Biochemist: The target is a bacterial NIPSNAP family protein: MFLELRQYTTNPGQRDNWVQFMEETIIPFQVSKGMVIVGSFRGERERPDATQDENQYVWIRRFESESERERLYKAVYQSDEWVNNIAPRIPAMLDRDKIVVTRIEPTAASVIH

The starting design is an antibody Fv: VH: QVQLVQSGAEVKKPGESVKVSCKASGYKFEDHDIHWVRQAPGQGLEWMGWINAEEGATQYNEKFKGRVTITADKSTSTAYMELSSLRSEDTAVYYCARQNTAFDYWGQGTTVTVSS VL: DIQMTQSPSSLSASVGDRVTITCKASQNINNVLAWYQQKPGKAPKLLISSASSLESGVPSRFSGSGSGTDFTLTISSLQPEDFATYFCQQLLSYPLTFGQGTKVEIK

How does it sit?

Structural biologist: All structures and effects here are computed, with no laboratory measurement behind them. I number each chain sequentially and mark antibody residues VH or VL; unmarked residues are the target's. CDR-H3 and CDR-H1 meet the loop carrying D95, R96 and D97, where VH R98 pairs with D97 and VH D104 sits near that same acid. CDR-H2 lies along the helical stretch from Y77 to P88, while VL reaches P88, A92 and the loop around P12.

Biochemist: What does VH Q99->I + VH N100->I do?

Structural biologist: In CDR-H3, VH Q99 rests on P91, and VH N100 hydrogen-bonds to D95, D97 and the loop's backbone. The variant is expected to be a much weaker binder than the start, and the model cannot place it reliably. Isoleucine side chains cannot hydrogen-bond, a plausible cause, though the mutations aren't separated.

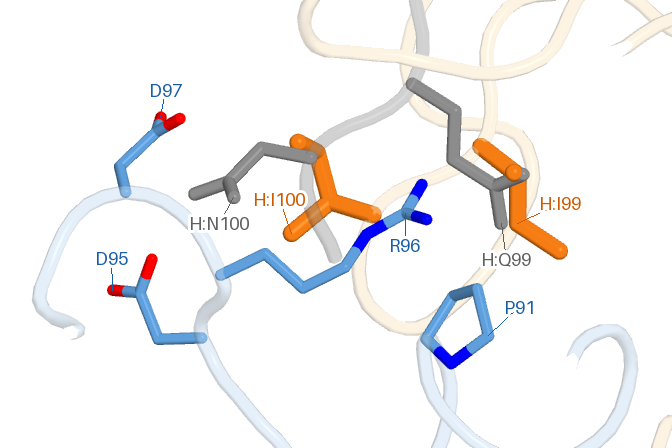
VH Q99->I + VH N100->I beside P91, D95, R96 and D97, with old side chains gray, new ones orange and target residues blue. Throughout, dashed lines are the polar contacts of just the one model drawn; the text follows the consensus of the predictions, so the two can differ.

Biochemist: And VH D33->L + VH Q99->R?

Structural biologist: VH D33, in CDR-H1, forms a salt bridge with R96, and VH Q99 lies against P91. A much weaker binder is expected, with no dependable pose. Removing an acid and adding a base near R96 may upset the charge balance.

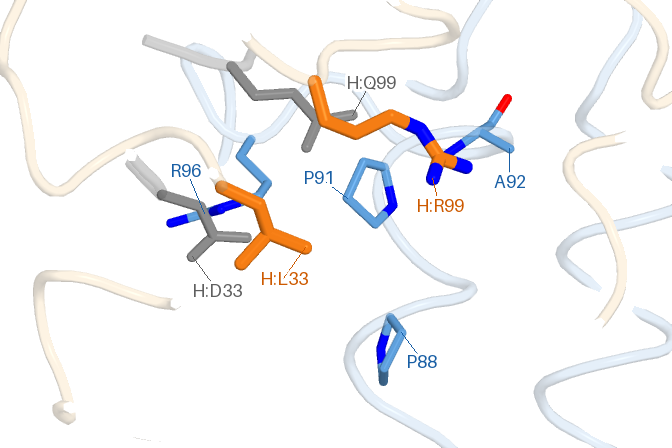
VH D33->L + VH Q99->R with P88, P91, A92 and R96.

Biochemist: What about VL N31->S alone?

Structural biologist: This CDR-L1 asparagine hydrogen-bonds to Q14 and the backbone of P12. Here we expect a much weaker binder, whose placement is uncertain. Serine is polar too, but may be too short to make those bonds.

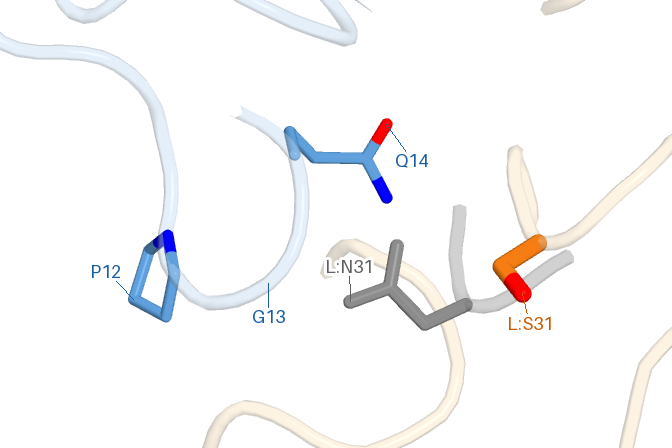
VL N31->S near P12, G13 and Q14.

Biochemist: How does VH D33->S + VL N30->Y fare?

Structural biologist: VH D33 pairs with R96, while VL N30 in CDR-L1 only grazes Q14 and N17. This is expected to be a much weaker binder, and no convincing complex emerges. Either the lost charge or the bulky ring could be responsible.

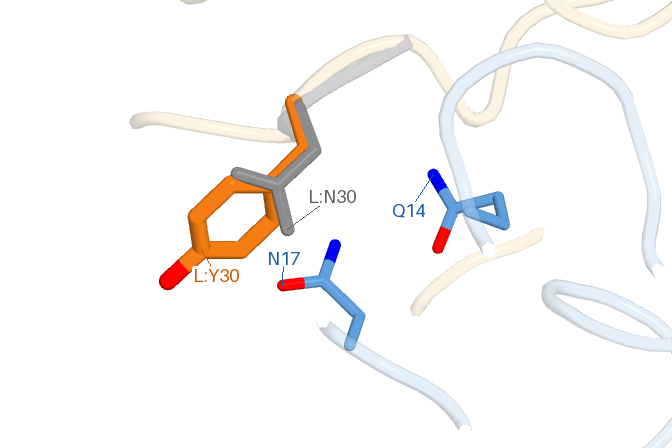
VL N30->Y overlaid on the earlier pose, near Q14 and N17.

Biochemist: And VH T101->S + VL N31->E?

Structural biologist: VH T101 in CDR-H3 touches and hydrogen-bonds to N11; VL N31 holds neighbouring P12 and Q14. The expectation is a much weaker binder, without a trustworthy pose. Replacing VL N31 was already costly alone, so we can't tell whether the threonine's methyl matters.

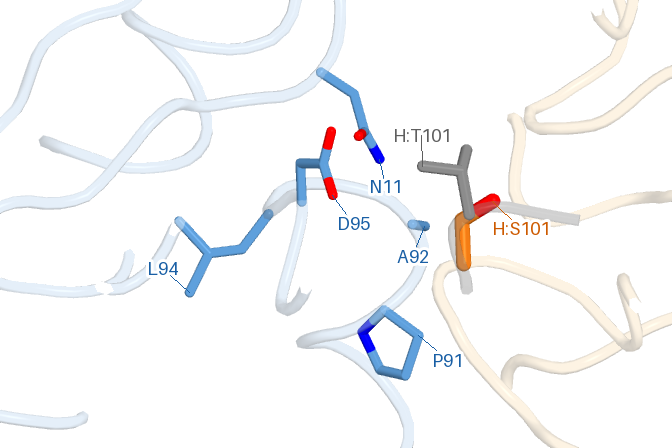
VH T101->S among N11, P91, A92, L94 and D95.

Biochemist: What happens with VH D31->H + VL S93->T?

Structural biologist: VH D31 in CDR-H1 just brushes R96, and VL S93 in CDR-L3 has no lasting contact. The pair is expected to give a stronger binder and becomes the running best. The histidine lies against I99, while the threonine still finds no steady partner. The pose shifts: VH E55 reaches Y73 and VH Q59 settles on V83, but VL N31 loses its bond to Q14. Trading an acid near D97 for a ring that covers I99 may help, though neither mutation is isolated.

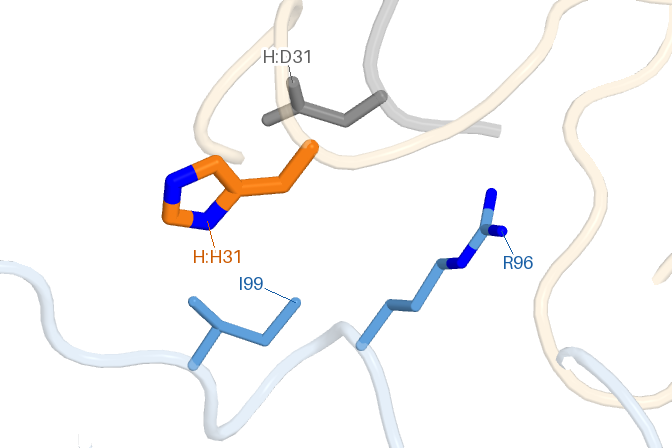
VH D31->H with R96 and I99.

Biochemist: From there, what about VH G56->S + VH T101->Y?

Structural biologist: VH G56 in CDR-H2 skims Q78, and VH T101 now hydrogen-bonds to N11 and the backbone of P91. Against the running best, this is expected to be a weaker binder. The serine has no steady contact, and the tyrosine leans on N11 without those bonds. The antibody moves, taking VH H31 off I99. The ring may be too large, although the serine could contribute.

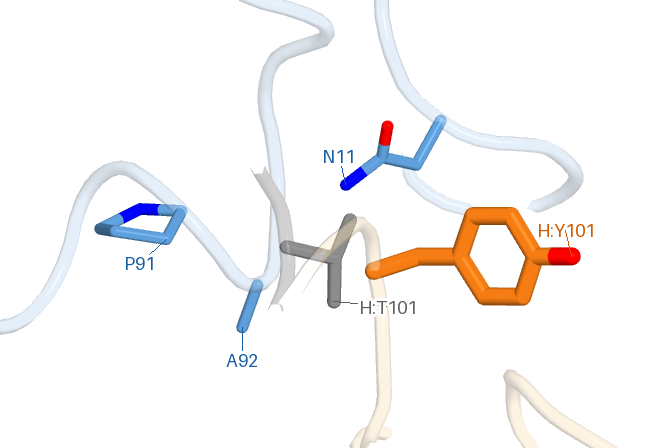
VH T101->Y beside N11, P91 and A92.

Biochemist: And VH N100->G?

Structural biologist: The asparagine bonds to D95, D97 and the backbone of R96. Without it, a weaker binder is expected. Glycine only brushes N11, P91 and A92, and the shifted pose loses the contact between VH H31 and I99. The amide probably anchors CDR-H3 on the acidic loop.

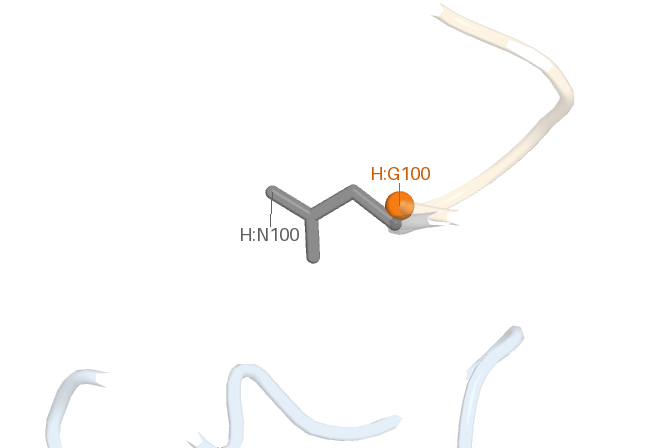
VH N100->G, with the previous binder overlaid on the new pose and no target residue near enough to draw.

Biochemist: What about VH N100->D?

Structural biologist: The same bonds to D95, R96 and D97 are at stake. Aspartate is expected to make a much weaker binder, which the model struggles to position. Despite its similar shape, it lacks the amide's hydrogen-bond donor and brings negative charge up to two acids. Repulsion would explain why it fares worse than glycine.

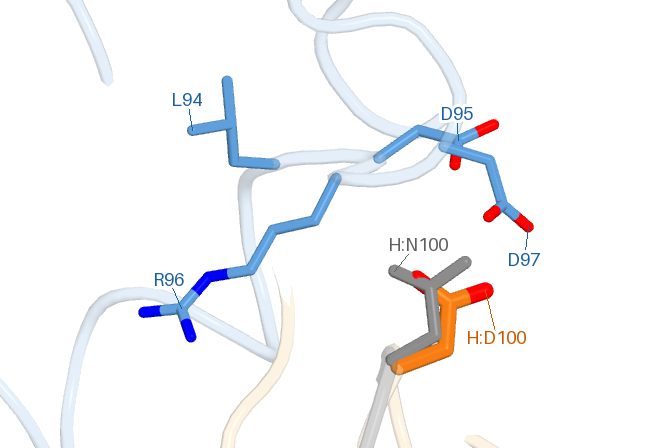
VH N100->D overlaid on the earlier pose, beside L94, D95, R96 and D97.

Biochemist: How does VH A57->S do?

Structural biologist: This CDR-H2 alanine lightly touches Y77, Q78 and V83. The variant is expected to be a weaker binder, even though serine packs against Q78. The contacts don't explain that; perhaps a hydroxyl is poorly accommodated on this partly hydrophobic surface.

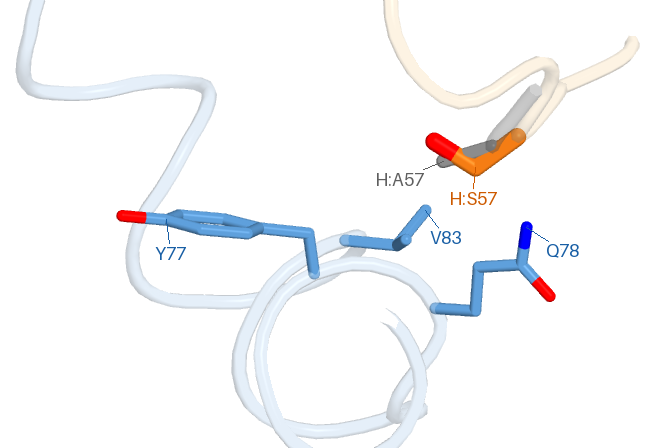
VH A57->S near Y77, Q78 and V83.

Biochemist: And VH T101->W?

Structural biologist: The threonine links N11 and the backbone of P91. With tryptophan we expect a much weaker binder and get no reliable pose. Taken with the tyrosine variant, this suggests a tight spot suited to a small hydrogen-bonding residue.

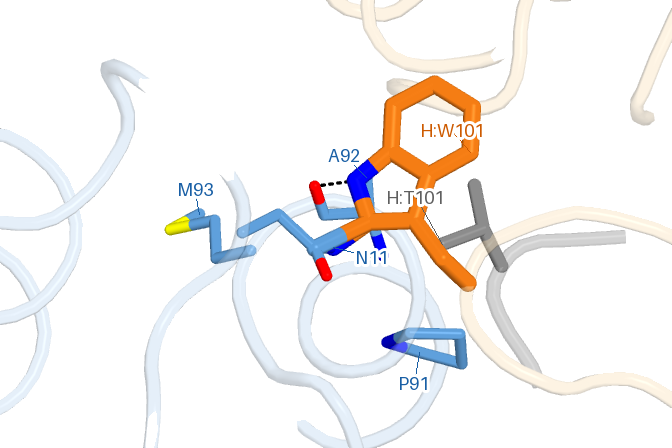
VH T101->W among N11, P91, A92 and M93.

Biochemist: What does VH H32->F + VH E54->R do?

Structural biologist: VH H32 in CDR-H1 lies against R96 and D97, hydrogen-bonding to the latter. VH E54 in CDR-H2 forms a salt bridge with R69. A much weaker binder is expected, its position unresolved. Phenylalanine cannot keep the hydrogen bond, and arginine would face a like charge, so either could be at fault.

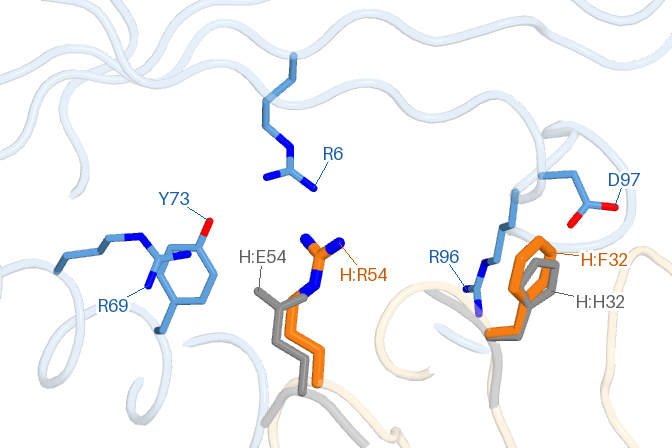
VH H32->F + VH E54->R overlaid on the earlier pose, with R6, R69, Y73, R96 and D97.

Biochemist: What about VL V32->E?

Structural biologist: This CDR-L1 valine touched A92 at the start but has no consistent contact in the running best. The variant is expected to be a much stronger binder and takes over as the running best. Yet the glutamate only grazes A92. Elsewhere, the VH H31 backbone bonds to R96 and VH A57 settles on Y77, while VH D33 loses its salt bridge. Attraction toward R89 is conceivable, but the glutamate's own contacts don't account for the gain.

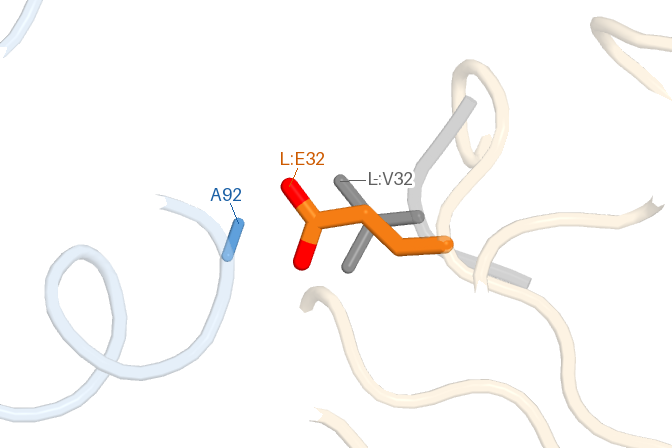
VL V32->E beside A92.

Biochemist: And VH E55->Q?

Structural biologist: This CDR-H2 glutamate rests on Y77. The variant is expected to be about as strong a binder, so the running best stays. Glutamine packs on Y77 too, suggesting that shape matters more than charge here. The salt bridge from VH D33 to R96 returns without evident benefit.

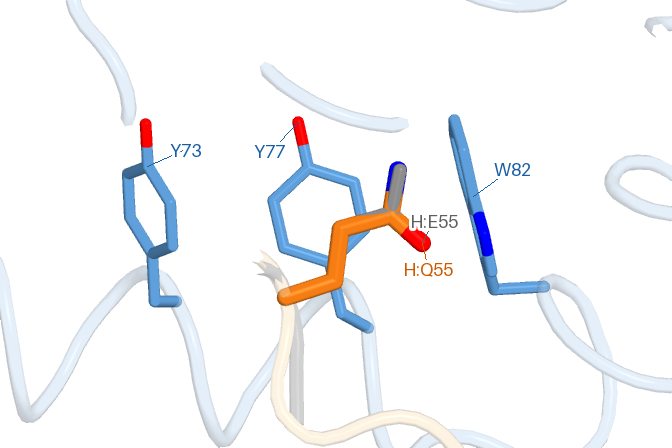
VH E55->Q with Y73, Y77 and W82.

Biochemist: How does VH T58->K + VL L92->Y fare?

Structural biologist: VH T58 in CDR-H2 makes glancing contact with V83, as VL L92 in CDR-L3 does with P88. Together the mutations are expected to yield a stronger binder, the new running best. The lysine remains marginal, while the tyrosine lies against R89 and bonds to it through its own backbone. VL E32 now forms a salt bridge with R89, and VH E54 switches from R6 back to R69. An aromatic ring and an acid both suit arginine, which may explain the gain, though a role for the lysine isn't excluded.

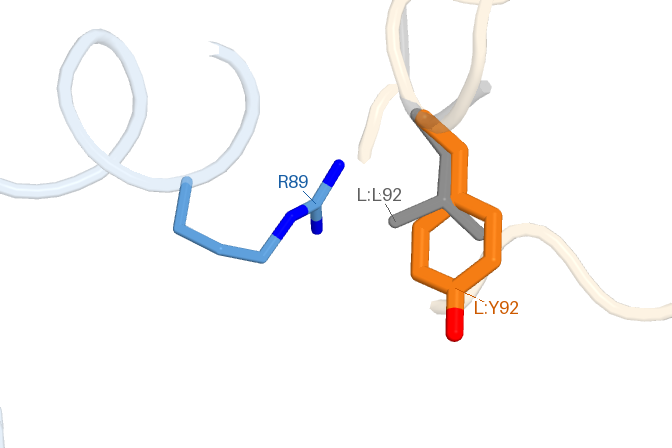
VL L92->Y beside R89.

Biochemist: And VL T93->V + VL Y94->S?

Structural biologist: In CDR-L3, VL T93 skims R89 and VL Y94 packs against P88. This is expected to be a much weaker binder, lacking a credible pose, and is not kept. Aromatic rings sit well on proline, so losing the tyrosine is the likelier cause, though the valine isn't tested alone.

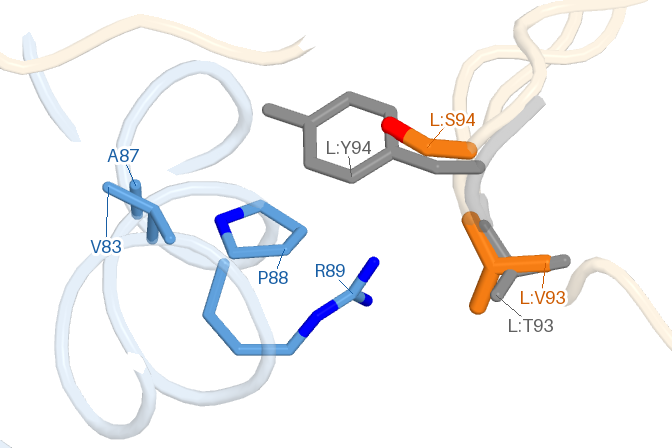
VL T93->V + VL Y94->S overlaid on the earlier pose, with V83, A87, P88 and R89.

Biochemist: Which design comes out best overall?

Structural biologist: The one carrying VH D31->H + VH T58->K + VL V32->E + VL L92->Y + VL S93->T. Its interface is confidently predicted, and it is expected to be a much stronger binder than the start.

Its sequence is: VH: QVQLVQSGAEVKKPGESVKVSCKASGYKFEHHDIHWVRQAPGQGLEWMGWINAEEGAKQYNEKFKGRVTITADKSTSTAYMELSSLRSEDTAVYYCARQNTAFDYWGQGTTVTVSS VL: DIQMTQSPSSLSASVGDRVTITCKASQNINNELAWYQQKPGKAPKLLISSASSLESGVPSRFSGSGSGTDFTLTISSLQPEDFATYFCQQLYTYPLTFGQGTKVEIK

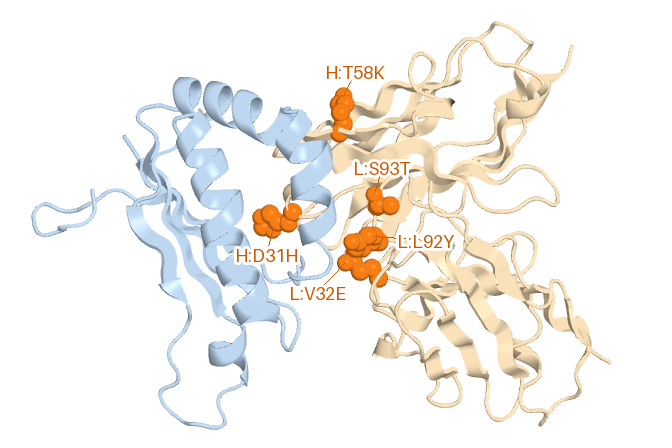
The final complex, with the target pale blue, the binder pale orange and side chains that differ from the start as orange spheres.

Biochemist: So what does this target want from a binder?

Structural biologist: The predictions favor hydrogen-bonding partners for its acidic loop: an amide at VH 100 and histidine at VH 32, with VH R98 pairing with D97. They favor a small hydroxyl-bearing residue at VH 101, between N11 and P91, and acids at VL 32 and VH 54, facing R89 and R69. Rings appear to suit I99, R89 and P88, supplied by VH H31, VL Y92 and VL Y94, though that evidence comes from paired mutations. Near Y77, alanine is preferred to serine at VH 57, while VH 55 accepts glutamate or glutamine.

They argue against an acid or glycine at VH 100, bulk at VH 101 and, less certainly, a positive charge at VH 54. Replacing VL N31 or VH D33 also calls for caution: variants doing so are predicted to be much weaker binders than the start, although neither residue is a main contact in the final complex.